Engineer: The target is the polyhydroxyalkanoate synthesis regulator from Candidatus Marinimicrobia: MSDIIKKIFLAGLGAATLTREKAEDIIEELVKKGELSREEKPGVLNDLLKEADKRKEEARNFISEEVKKVLKTLNIATKEDLDSLEKRLKNHIKQKHGADKK

The starting design is an 86-residue minibinder: PDEKVPSLAEKVAEKIEELEENGIDEEVIEEIDELIKEIFEIVKNNEIDEDILYFALFVATMLIKLLGPKSPEIVNLFKYLVKKVL

Here is the predicted structure of the unmutated complex.
């Protein structure tokens, strides 16, 4: 497992297990130790939660892409693969799909 | 059960790293198979958070990439999780 893959996995795992309550507890301990001012607490909490959400989304996107590669390698039919084959067959009749969505 | 799946997935990631550093070792592969079996039993028998299932899916995915589809347990877990989360 490359260092980048390991970092994405661990960051996503940490983010997936981080609750608002845990984040508040961590930040409150920093305030009690004098490492963070009480005035800074709401901004740091919001930034921490936003970063956690970003890391979780990045990990899930990465995992989804790797799963697709393995599905193709295993030659396992998926709904997406069947839909792709259906689109190729229907191109002669110019059938439209909402392919420009995310 | 939600706490056990992430812990087991982390152990598998450590074993993958061990294989990458030291090369293929049949004993390490057997340890991975046992961990995967545990994950699969937990996932089959319990309601597990979808976010947590992604990490089980990831380790199964990486093992197939690293080792190929040698282990029925890894392939079975991968197929099950794909249907459940994707």
């Amino acid at each position: 497992m490359s260092d980048i893959i390991k970092k994405i996995f661990l960051a996503g795992l940490g983010a997936a297990t981080l609750t608002r309550e845990k984040a508040e507890d961590i930040i409150e301990e920093l305030v009690k130790k004098g490492e963070l001012s009480r005035e800074e607490k709401p901004g740091v909490l919001n930034d921490l939660l936003k970063e956690a959400d970003k890391r979780k989304e990045e990990a899930r996107n990465f995992i989804s892409e790797e799963v697709k590669k393995v599905l193709k390698t295993l030659n396992i039919a998926t709904k997406e693969d069947l839909d792709s084959l259906e689109k190729r067959l229907k191109n002669h009749i110019k059938q439209k799909h909402g392919a420009d969505k995310k | 059960p939600d706490e056990k799946v992430p812990s087991l997935a982390e152990k598998v990631a450590e074993k993958i790293e061990e294989l990458e550093e030291n090369g293929i070792d049949e004993e390490v592969i057997e340890e991975i198979d046992e961990l995967i079996k545990e994950i699969f039993e937990i996932v089959k028998n319990n309601e597990i958070d979808e976010d947590i299932l992604y990490f089980a899916l990831f380790v199964a995915t990486m093992l197939i990439k690293l080792l190929g589809p040698k282990s029925p347990e890894i392939v079975n877990l991968f197929k099950y999780l794909v249907k459940k989360v994707l």

How does it sit?

Analyst: Every structure and effect described here is computed rather than measured. Binder helix 3 lays F55, F58 and T61 along a hydrophobic surface that includes target F9, L13, I63 and V67, while binder D51 and K65 form salt bridges. Helix 1 covers the target's N-terminal helix, and helix 4 lies near target L71 and L74.

Engineer: Binder F78, in helix 4, rests against target V67, V70, L71 and L74. Does F78->P leave binding intact?

Analyst: No, it is predicted to impair binding, and no reliable pose emerges. Proline probably both disturbs the helix and leaves that hydrophobic patch uncovered.

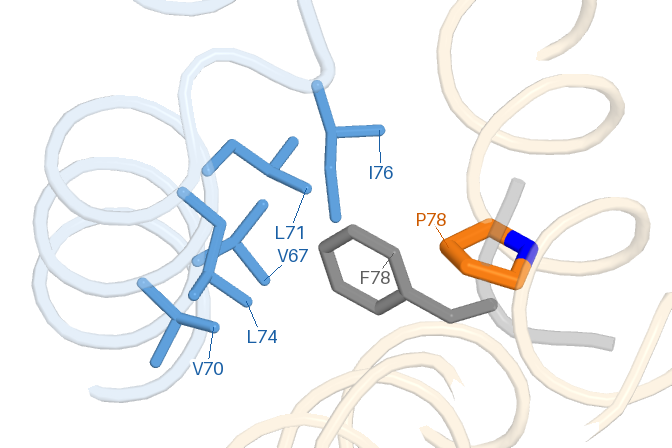
F78->P beside target V67, V70, L71 and L74, with the old side chain gray, the new one orange and target residues blue. In every panel, a dashed line is a polar contact in that particular model; only those that persist from model to model count as bonds in the text.

Engineer: In helix 3, D51 forms salt bridges with target K56 and R60, and L57 touches target V67. Does D51->E/L57->F improve on the starting design?

Analyst: No, predicted binding declines, and the binder's placement becomes uncertain. Charge and hydrophobicity are preserved, so extra size may be the trouble, at either position.

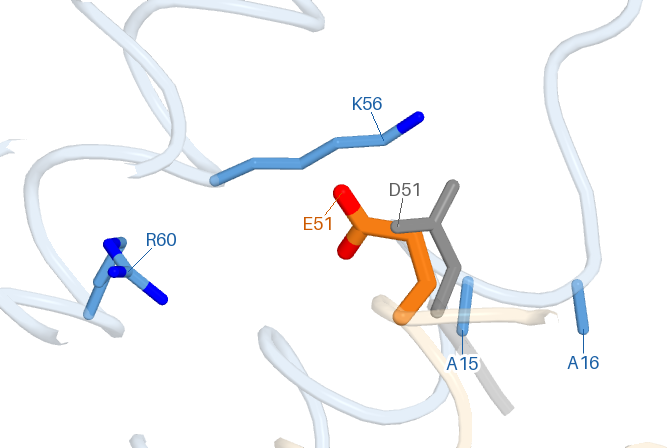
D51->E with target A16, K56 and R60.

Engineer: Binder L57 and loop residue L86 both contact target V67, while P69, in another loop, meets target L74. Is L57->E/P69->E/L86->I favourable or unfavourable?

Analyst: Unfavourable in the prediction, with no dependable binding mode. Placing two carboxylates beside hydrophobic residues is a plausible cost, though L86->I could contribute.

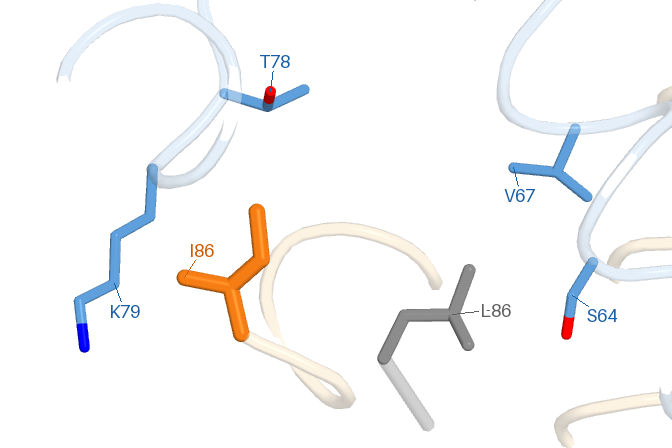
L86->I, overlaid on the earlier design's pose, with target S64 and V67.

Engineer: T61, in helix 3, sits against target E66, V67 and V70. Does binding survive T61->Y?

Analyst: It is predicted to weaken, and the complex is no longer well defined. A site that accommodates threonine may lack room for an aromatic ring.

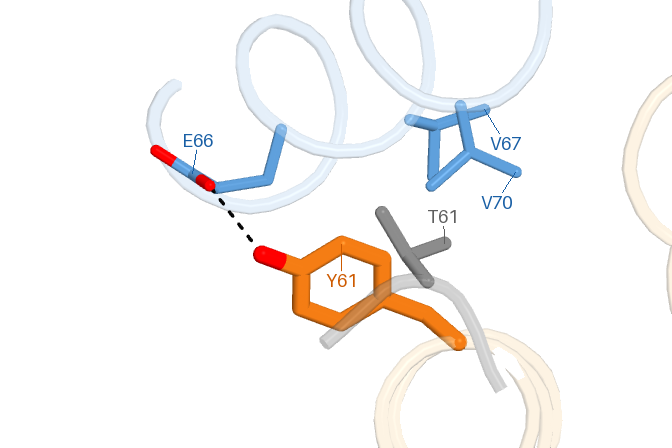
T61->Y with target E66, V67 and V70.

Engineer: Binder E17 pairs with target K6, Y54 lies against target R60 and I63, and F78 covers its hydrophobic patch. Does E17->W/Y54->K/F78->I bind better than the start?

Analyst: No, predicted binding is on a par, so the start remains the working design. W17 spreads over target M1, K6, F9 and L10, K54 brings a like charge near target R60, and I78 only grazes target L71. Binder D51, T61 and L86 also lose some packing. The tryptophan may offset losses elsewhere, so none of these mutations is necessarily neutral alone.

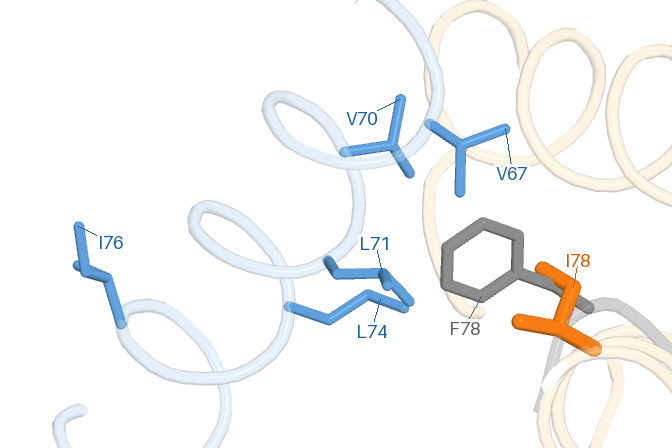
F78->I with target V67, V70, L71 and L74.

Engineer: Returning to binder F78 and the patch around target V70 and L71, is F78->M alone favourable or unfavourable?

Analyst: Unfavourable, as modelled, and the binder has no clear placement. Methionine is hydrophobic, but its flexible chain probably covers the patch less well than a broad ring.

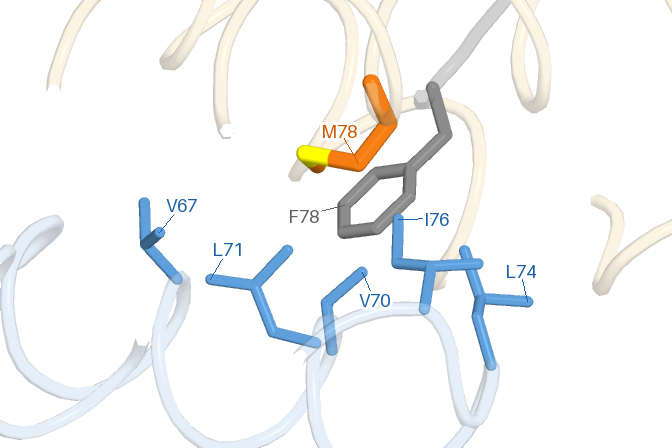
F78->M with target V67, V70, L71 and L74.

Engineer: E10, in helix 1, has no steady partner, and F55, in helix 3, contacts target F9, G12, L13 and A16. Does E10->K/F55->M leave binding intact?

Analyst: Yes, and predicted binding improves, making this the working design. K10 brushes target L13. M55 keeps target F9, G12 and L13 and trades A16 for I63, while binder E50 gains packing against target R60. Methionine may fit better between the target helices, but the mutations' shares cannot be separated.

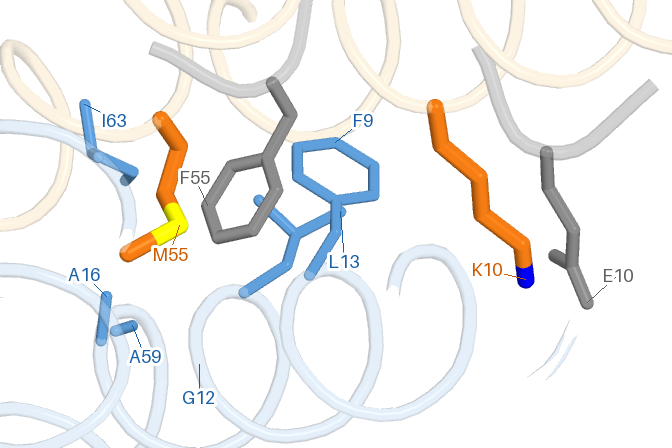
F55->M and E10->K with target F9, G12, L13, A16 and I63.

Engineer: Binder E50 has a salt bridge to target R60, and L86 touches target V67. Does E50->Y/L86->V improve on the working design?

Analyst: No, predicted binding falls sharply, leaving no trustworthy pose. Tyrosine cannot form that salt bridge and valine has less reach than leucine; either could matter.

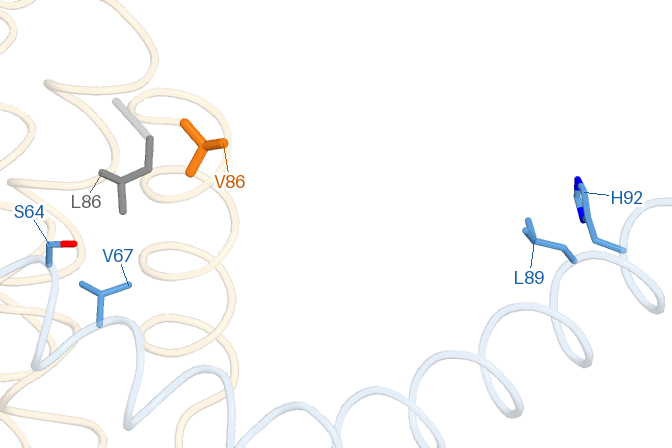
L86->V with target S64 and V67.

Engineer: Binder E20 hydrogen-bonds to the backbone of target M1. D51 pairs with target K56 and R60 and touches target A16, which binder I52 grazes. How would you class E20->L/D51->E/I52->L?

Analyst: Strongly unfavourable in the prediction, with the arrangement unresolved. Leucine's side chain cannot supply the hydrogen bond, and glutamate may misplace the charge at 51, though neither effect is isolated.

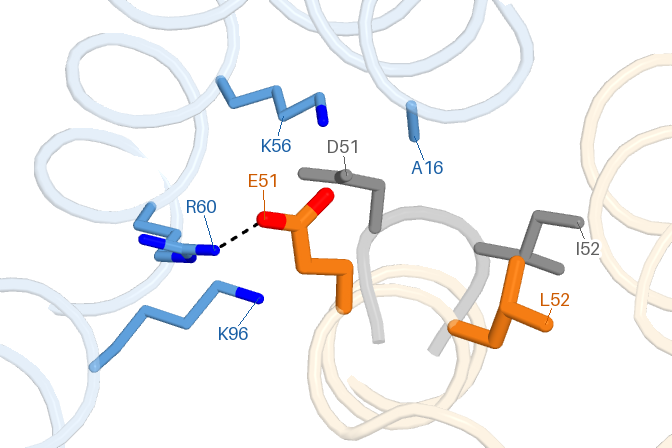
D51->E and I52->L with target A16, K56 and R60.

Engineer: In helix 1, A13 lies against target F9, and I16 just reaches target M1. Is binding preserved with A13->K/I16->V?

Analyst: No, it is predicted to suffer badly, and no convincing complex forms. A long, charged lysine may crowd target F9, although the valine could share the blame.

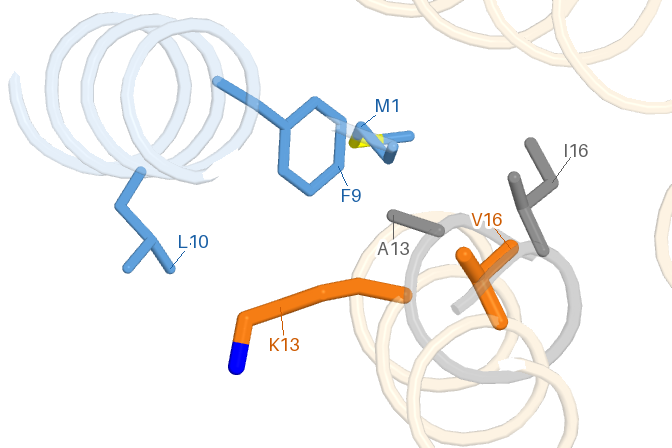
A13->K and I16->V with target M1, F9 and L10.

Engineer: Binder E3 forms a salt bridge with target K22, while F78 and L86 meet the patch around target V67. Does E3->W/F78->K/L86->H bind better than the working design?

Analyst: No, computed binding declines steeply, without a reliable pose. Losing an ion pair while putting polar groups against a hydrophobic surface is the likely cause.

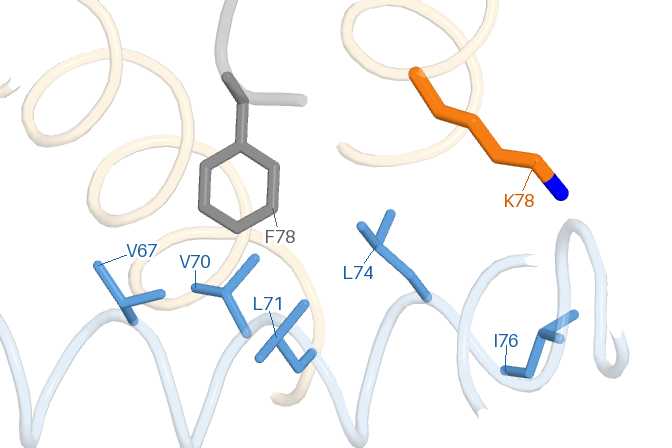
F78->K, overlaid on the earlier design's pose, with target V67, V70, L71 and L74.

Engineer: Along helix 3, E50 pairs with target R60, F58 nestles among target M1, I5, F9, F62 and I63, and I64 meets target V70. Is E50->Q/F58->Y/I64->G favourable or unfavourable?

Analyst: Very unfavourable for predicted binding, and the new contacts are uncertain. Each mutation has a possible cost: a lost charge, a hydroxyl in a nonpolar pocket, and a glycine that removes packing and loosens the helix.

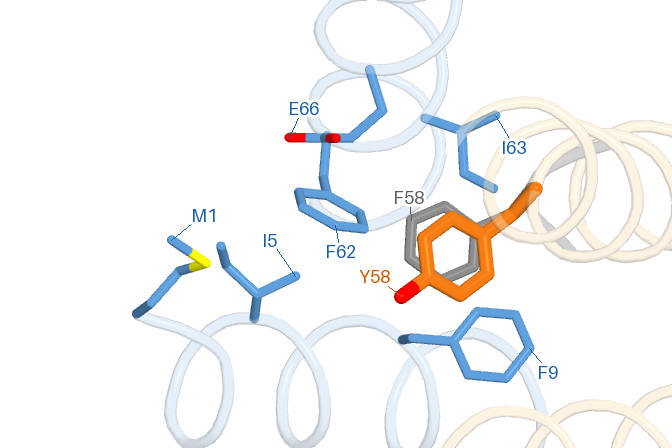
F58->Y with target M1, I5, F9, F62 and I63.

Engineer: In helix 1, P6 touches target L13 and T17, while L8 and E14 have no lasting target contact. Does P6->A/L8->K/E14->L leave binding intact?

Analyst: Yes, and it improves in the prediction, so this variant becomes the working design. A6 keeps target L13, K8 has no steady partner, L14 skims target K6, and binder K10 now settles against target L10. Replacing proline may steady the helix, but these modest contact changes do not single out a cause.

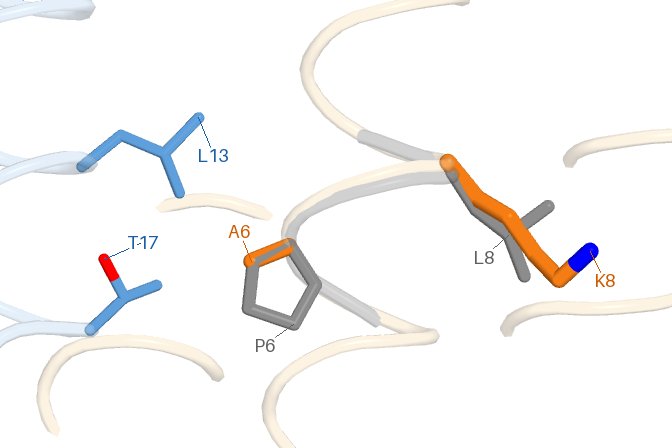
P6->A and L8->K with target L13 and T17.

Engineer: Binder E3 still pairs with target K22, and loop residue D49 lightly touches target A16. Is E3->K/D49->L an improvement on the working design?

Analyst: No, predicted binding drops a long way, and the pose is undetermined. Reversing the charge probably turns attraction to target K22 into repulsion, and losing the loop aspartate may add to that.

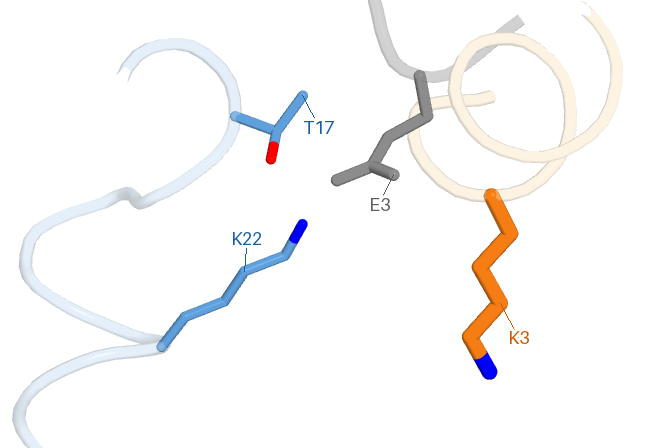
E3->K, overlaid on the earlier design's pose, with target T17 and K22.

Engineer: Binder E17 lies along target K6 and forms a salt bridge with it, but is also near the like-charged target D3. Is E17->A favourable or unfavourable?

Analyst: Unfavourable, by prediction. A17 hardly reaches target K6, and binder A6 loses target L13. Since the earlier variant containing W17 holds level, this position may need enough side chain to engage target K6, through either charge or packing.

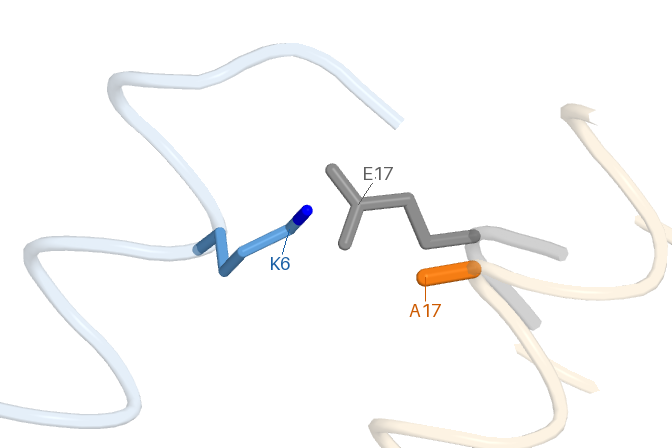
E17->A with target K6.

Engineer: A9, in helix 1, makes glancing contact with target F9. Does binding hold with A9->I?

Analyst: Yes, predicted binding is essentially untouched, and the working design keeps alanine. I9 presses against target F9, but binder A6 and K10 lose their packing with target L13, and K10 also loses target L10. The gain and losses may cancel.

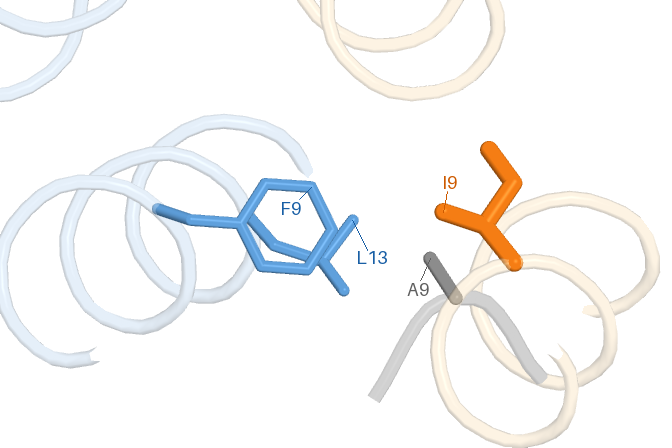
A9->I with target F9 and L13.

Engineer: Binder I16 grazes target M1, and F58 sits among target M1, I5, F9, F62 and I63. Does I16->V/F58->Y improve on the working design?

Analyst: No, modelled binding declines. V16 has no steady contact, and Y58 loses target M1 and F62. The hydrogen bond from binder E20 also goes, as does some packing by binder K10 and T61. The hydroxyl may unsettle the pocket, though neither mutation appears alone.

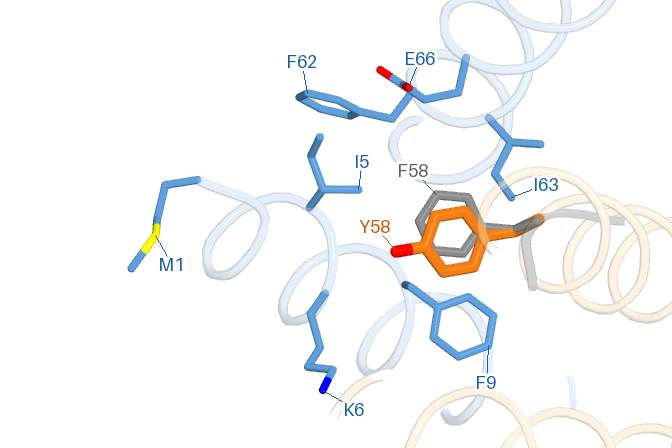
F58->Y with target M1, I5, F9, F62 and I63.

Engineer: Binder A13 rests its methyl group on target F9. Is A13->G favourable or unfavourable?

Analyst: Favourable in the prediction, and it is carried forward. G13 only brushes target M1 and F9. Binder M55 shifts from target I63 to A59, and binder T61 gains target I63, while binder A6 and E20 lose some packing. Removing the methyl may let the helices resettle, consistent with the poor showing of the variant containing K13, but the contacts do not fully explain the gain.

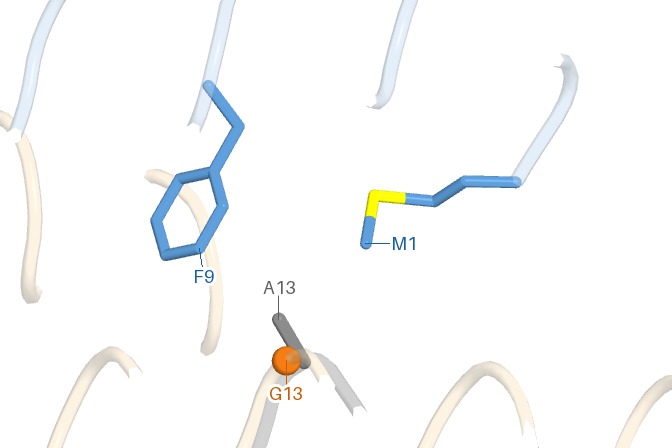
A13->G with target M1 and F9.

Engineer: Which design is best overall?

Analyst: The one carrying P6->A/L8->K/E10->K/A13->G/E14->L/F55->M, which has a confidently modelled interface and far better predicted binding than the start: PDEKVASKAKKVGLKIEELEENGIDEEVIEEIDELIKEIFEIVKNNEIDEDILYMALFVATMLIKLLGPKSPEIVNLFKYLVKKVL

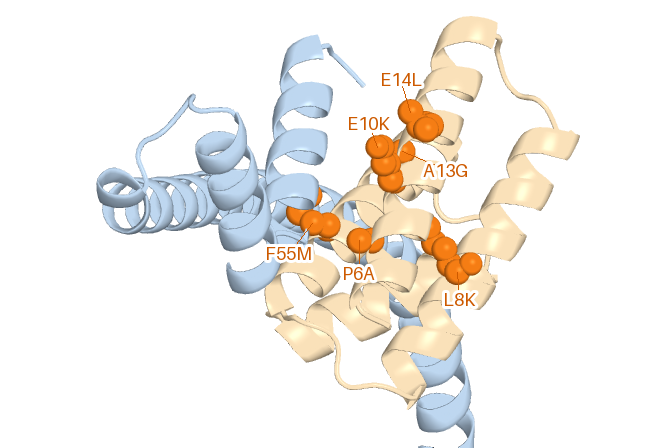
The final complex, with the target pale blue, the binder pale orange and side chains that differ from the start as orange spheres.

Engineer: What does this target want from a binder?

Analyst: The predictions favour a hydrophobic centre. That means binder M55 and F58 around target F9, a compact T61, and F78 over target V67, V70, L71 and L74, supported by binder L57, I64 and L86. At the edges they favour acidic side chains: binder E3 for target K22, E17 for target K6, E50 and D51 for the target's K56 and R60 region, and E20 for the backbone of target M1.

Single mutations give the clearest guidance, favouring glycine at binder position 13 and arguing against alanine at 17, tyrosine at 61, and proline or methionine at 78. Combined mutations suggest, less firmly, avoiding a hydroxyl at 58, new charges against the hydrophobic patch, and removal or reversal of the acidic groups that face the target's lysines and arginine.